The target was a bacterial orphan protein, possibly a single domain of it: MQIKLPLAEEKKLTVLSRIEPGCLGPEGIKHVAAFCEFAQKQLSSLDSDFVHWQLSPRHDKNQAEMQYQLSNKTLSYQQAERYLALFDQSLDTFESHLHEQLAQLIDQYLGQ

The starting binder was a nanobody, numbered sequentially along its chain: QVQLVESGGGLVQAGGSLRLSCAASRSIPNILFMGWYRQAPGKQRELVADIAINRLTFYADSVKGRFTIARDNAKNTAYLQMNSLKPEDTAVYYCNAAIIGDDRGELWGQGTQVTVSS

All structures and effects on binding were computed rather than measured, and may be mistaken.

The first trial put isoleucine in place of the binder's Phe33, in CDR1, whose contacts were unknown because the starting design could not be placed reliably on the target. Judged against that design, the replacement conferred no real change in predicted binding. Ile33 lay against target Arg82, but was not kept.

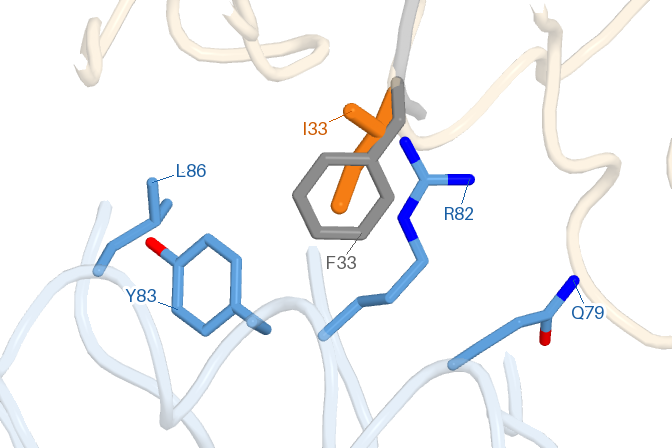
Isoleucine in place of Phe33 near target Gln79, Arg82, Tyr83 and Leu86, with the old side chain gray, the new one orange and the target blue. Only one of the repeated predictions is pictured each time, with dashes for its possible hydrogen bonds; only those that persist from model to model count as bonds in the text.

The second trial combined tryptophan in place of Phe33, valine in place of Ile53, tyrosine in place of Thr57 and valine in place of Ala98, all without known contacts. Carrying these, the nanobody was predicted to bind more weakly than the starting design. Its placement remained uncertain, leaving no contacts to explain why.

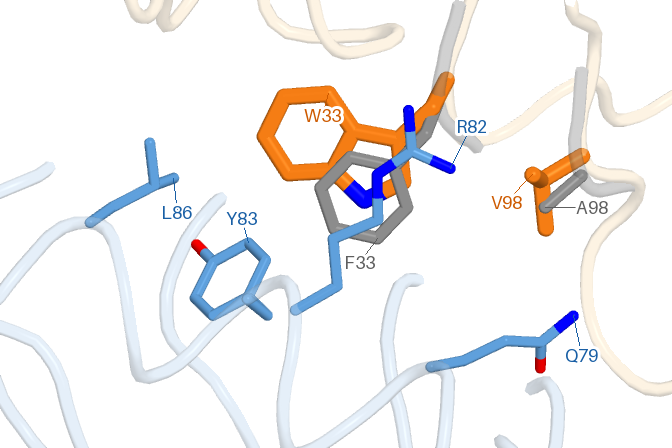
Tryptophan in place of Phe33 and valine in place of Ala98, with target Gln79, Arg82, Tyr83 and Leu86.

The third trial put asparagine in place of Ile100 in CDR3, again with no known partners. The computed outcome was a more stable complex, and this became the running best. The binder now had a defined position, with Asn100 grazing target Lys73 and Thr74. A polar residue may have suited this polar loop, though such faint contact explained little.

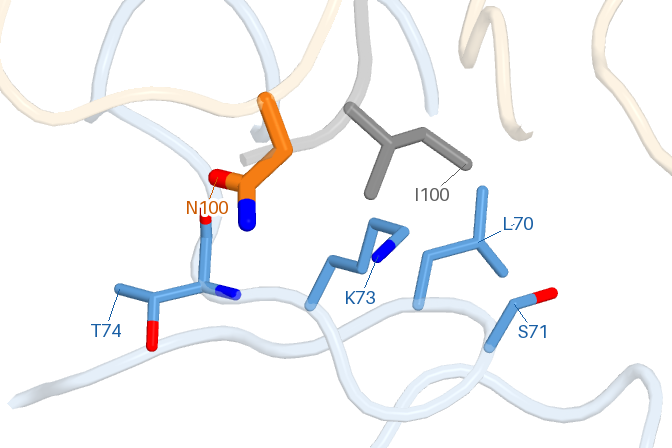
Asparagine in place of Ile100, with target Leu70, Ser71, Lys73 and Thr74.

The fourth trial combined isoleucine in place of Phe33, tryptophan in place of Gly35, glycine in place of Asp50 and threonine in place of Asn100. Phe33 had rested on target Gln79, Arg82 and Tyr83, Gly35 had brushed Arg82, Asp50 had formed a salt bridge with it, and Asn100 had grazed Lys73 and Thr74. Predicted binding went down, and the placement became unreliable. Crowding Arg82 while removing its charge partner was a plausible cause, though no replacement was isolated.

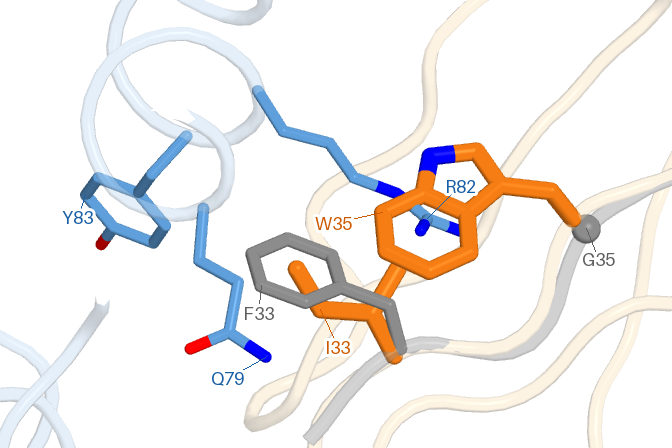
Isoleucine in place of Phe33 and tryptophan in place of Gly35, overlaid on the earlier design's pose, with target Gln79, Arg82 and Tyr83.

The fifth trial put valine in place of Thr57, a CDR2 residue in faint contact with target Met1 and Leu86. Predicted binding was essentially untouched. The similarly sized valine only skimmed target Ile3 and Leu86, and the binder's Asn54 lost its hydrogen bond to target Tyr83.

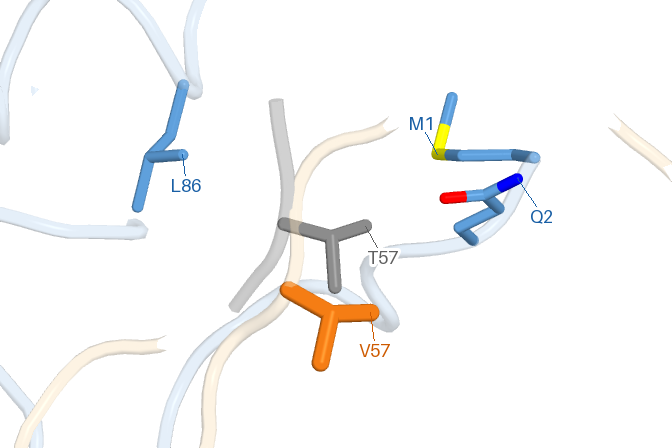
Valine in place of Thr57, with target Met1, Gln2 and Leu86.

The sixth trial combined threonine in place of Ala52, valine in place of Asn54, lysine in place of Phe58 and isoleucine in place of Asn100. Ala52 had touched target Tyr83, Asn54 had hydrogen-bonded to Tyr83 and the Lys11 backbone, Phe58 had brushed Ala85 and Leu86, and Asn100 had grazed Lys73 and Thr74. Against the running best, the set conferred no appreciable change in modelled binding. Lys58 gained a salt bridge to target Asp88 and a hydrogen bond to the Ala85 backbone, while Val54 lost the asparagine's hydrogen bonds, so gains and losses may have cancelled.

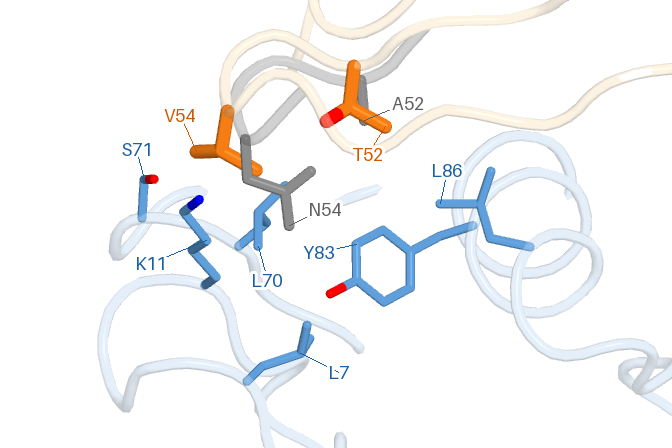
Valine in place of Asn54 and threonine in place of Ala52, with target Leu7, Lys11, Leu70, Ser71, Tyr83 and Leu86.

The seventh trial put glycine in place of Arg104, a CDR3 residue without a lasting target contact. The binder was predicted to be no different from the running best. Gly104 only skimmed target Ser76 and Gln79, and the arginine had apparently contributed little.

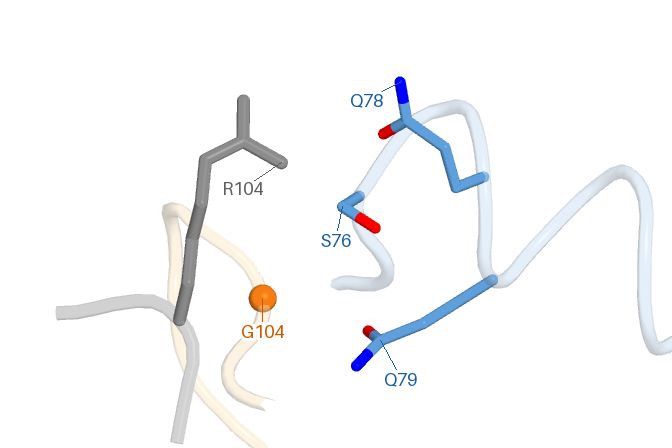
Glycine in place of Arg104, with target Ser76, Gln78 and Gln79.

The eighth trial put tryptophan in place of Leu56, which nestled among target Ile3, Leu7, Tyr83, Leu86 and Phe87. The complex was computed to be less stable, and its arrangement became uncertain. This hydrophobic pocket probably could not accommodate a large, rigid ring.

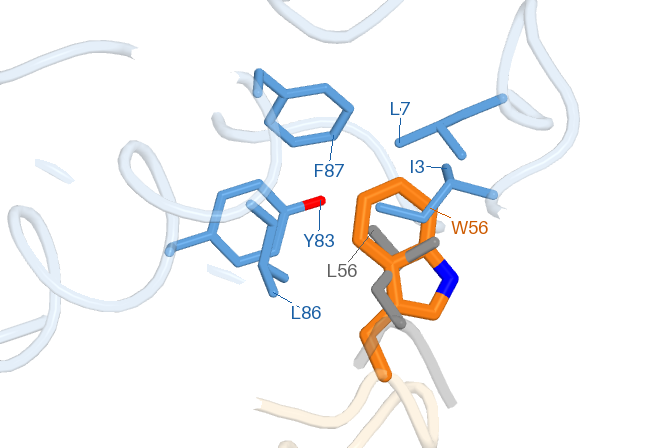
Tryptophan in place of Leu56, with target Ile3, Leu7, Tyr83, Leu86 and Phe87.

The ninth trial put asparagine in place of Gly35, which brushed target Arg82. Predicted binding fell, and no dependable placement emerged. As with the earlier tryptophan here, an added side chain may have taken space that Arg82 needed.

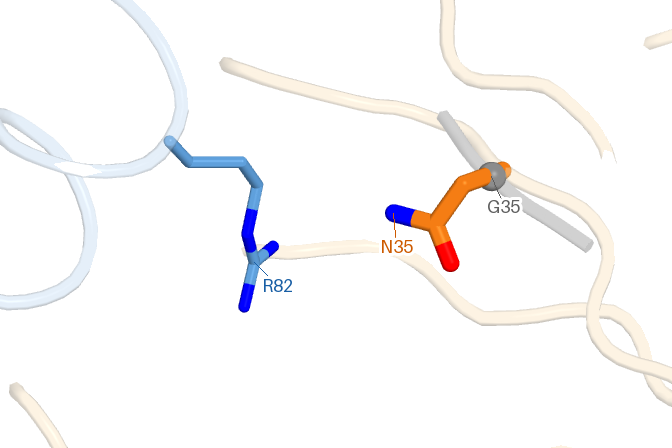
Asparagine in place of Gly35, with target Arg82.

The tenth trial put tryptophan in place of Ala52, which touched target Tyr83. Predicted binding was greatly improved, giving a new running best. Trp52 reached target Leu70, Arg82 and Tyr83, probably filling a space between loop and helix that alanine and threonine left open. The binder's Ile99 backbone also gained a hydrogen bond to target Lys73, and its Glu106 traded a salt bridge with Arg82 for a hydrogen bond to Gln79.

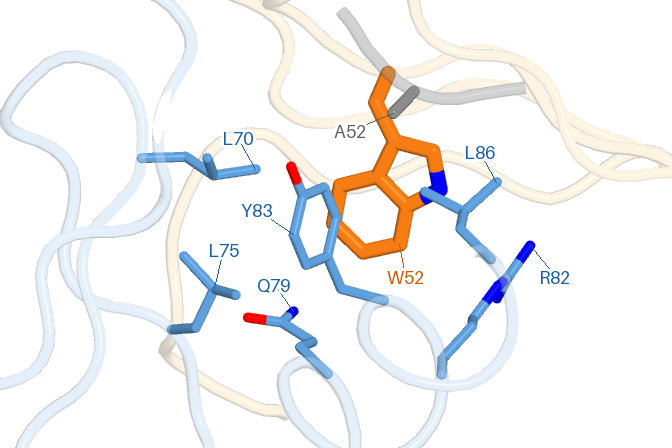
Tryptophan in place of Ala52, with target Leu70, Leu75, Gln79, Arg82, Tyr83 and Leu86.

The eleventh trial put methionine in place of Leu56, still seated among target Ile3, Leu7, Tyr83, Leu86 and Phe87. Judged against the running best, it conferred diminished binding in the model. Met56 lost contact with target Leu86, suggesting that the unbranched chain filled the pocket less fully in this setting.

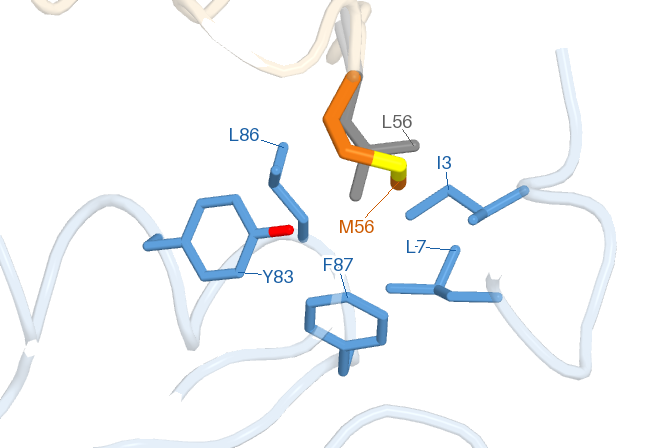
Methionine in place of Leu56, with target Ile3, Leu7, Tyr83, Leu86 and Phe87.

The twelfth trial combined alanine in place of Trp52, methionine in place of Arg55, tyrosine in place of Phe58 and isoleucine in place of Asn100. Trp52 had lain against target Leu70, Arg82 and Tyr83, Arg55 had lacked a stable partner, Phe58 had rested on Leu86, and Asn100 had made a backbone hydrogen bond to Gln79. The resulting binder was predicted to be far weaker. Ala52 held no lasting contact, and the binder's Ile53 and Asn54 withdrew from target Leu70. Given the tenth trial, losing the tryptophan was the likeliest cause.

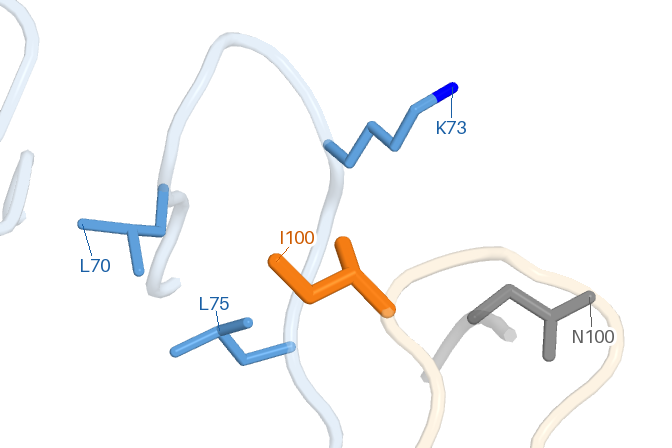
Isoleucine in place of Asn100, with target Leu70, Lys73 and Leu75.

The thirteenth trial returned to isoleucine in place of Phe33, which now lay against target Gln79 and Arg82. The replacement stabilized the modelled complex and was carried forward. Ile33 touched only Gln79, but the binder's Trp52 reached target Leu75 and its Leu32 met Lys73, although hydrogen bonds from Asn96 and Glu106 were lost. The smaller residue may have let the tryptophan settle, which would explain why it had not helped alongside Ala52.

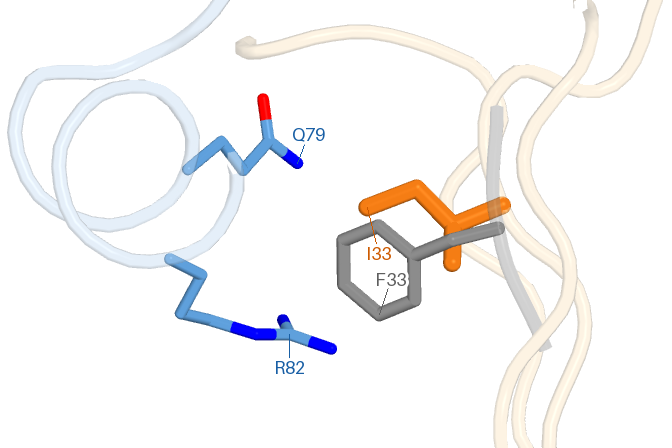
Isoleucine in place of Phe33, with target Gln79 and Arg82.

The fourteenth trial again put methionine in place of Leu56, whose contacts were unchanged. Predicted binding went down. Met56 kept target Ile3, Leu7 and Tyr83 but lost Leu86 and Phe87, again suggesting an incompletely filled pocket.

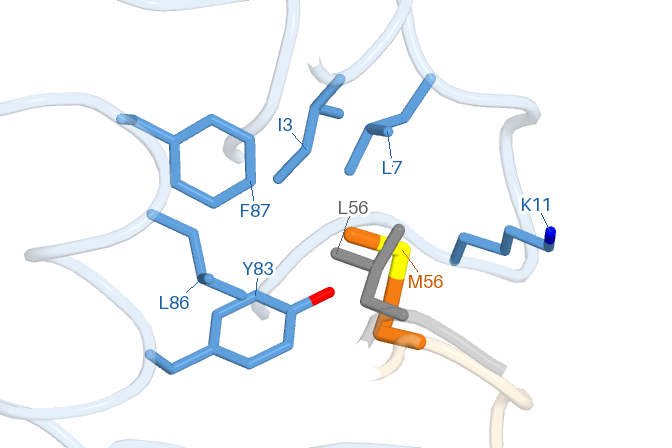
Methionine in place of Leu56, with target Ile3, Leu7, Lys11, Tyr83, Leu86 and Phe87.

The fifteenth trial combined glycine in place of Arg55, methionine in place of Leu56, methionine in place of Thr57 and tyrosine in place of Phe58. Arg55 had lacked a partner, Leu56 had filled the pocket, Thr57 had brushed target Leu86, and Phe58 had rested on it. Predicted binding was improved, and all four were kept. Met56 now held target Gln2, Ile3, Tyr83, Leu86 and Phe87, though not Leu7. Met57 lay against Gln2 and made a backbone hydrogen bond to it, while Tyr58 stayed on Leu86. Glycine's flexibility may have let CDR2 reseat the methionine, but no single replacement could be credited.

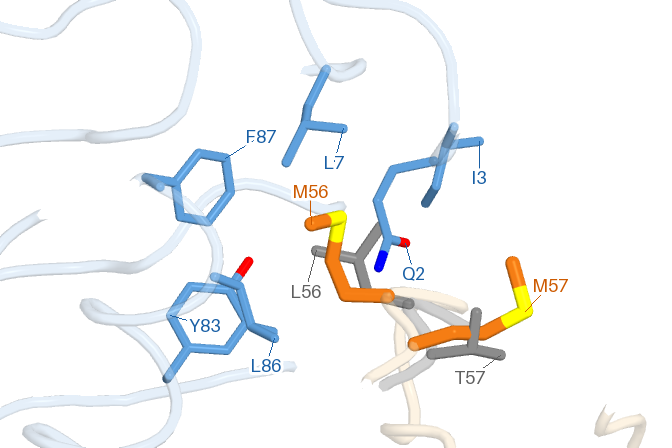
Methionines in place of Leu56 and Thr57, with target Gln2, Ile3, Leu7, Tyr83, Leu86 and Phe87.

The sixteenth trial put tyrosine in place of Asn54, which touched target Lys11 and Leu70 and hydrogen-bonded to Tyr83 and the Lys11 backbone. Against the running best, it conferred weaker predicted binding. Tyr54 kept touching Lys11 and Leu70 and bonded to target Ser71, which apparently did not make up for the lost hydrogen bonds.

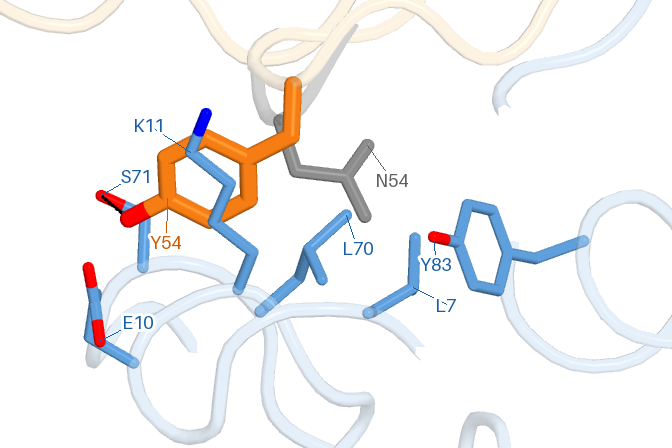
Tyrosine in place of Asn54, with target Leu7, Glu10, Lys11, Leu70, Ser71 and Tyr83.

The best design overall, from the fifteenth trial, carried Ile33, Trp52, Gly55, Met56, Met57, Tyr58 and Asn100. It had a confidently modelled interface and was predicted to bind far better than the start: QVQLVESGGGLVQAGGSLRLSCAASRSIPNILIMGWYRQAPGKQRELVADIWINGMMYYADSVKGRFTIARDNAKNTAYLQMNSLKPEDTAVYYCNAAINGDDRGELWGQGTQVTVSS

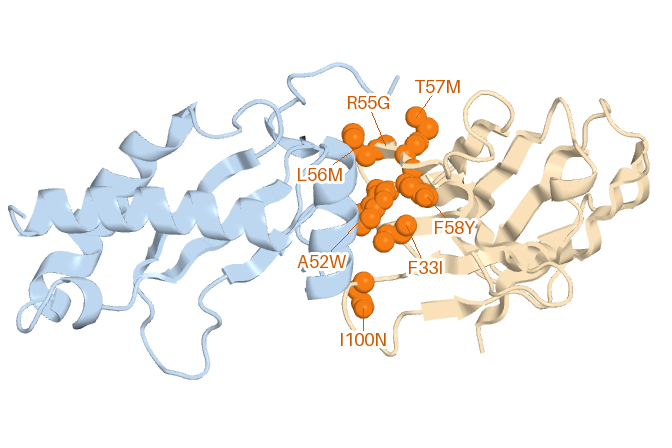
The final complex, with the target pale blue, the binder pale orange and side chains that differ from the start as orange spheres.

Against this target, the predictions favored an interface carried mainly by CDR2. Binder position 52 called for a large aromatic side chain spanning target Leu70, Leu75, Gln79, Arg82 and Tyr83, with isoleucine preferred to phenylalanine at 33 once that ring was present. Position 56 needed a medium-sized hydrophobic residue against target Ile3, Tyr83, Leu86 and Phe87: leucine, or methionine when accompanied by Gly55, Met57 and Tyr58. Polar support came from the binder's Asp50 pairing with target Arg82, Asn54 bonding to Lys11 and Tyr83, and backbone hydrogen bonds from CDR3, with asparagine at 100, to Lys73, Thr74 and Gln79. The predictions argued against adding a side chain at binder position 35, shrinking 52, placing tyrosine at 54, and using tryptophan or an unaccompanied methionine at 56.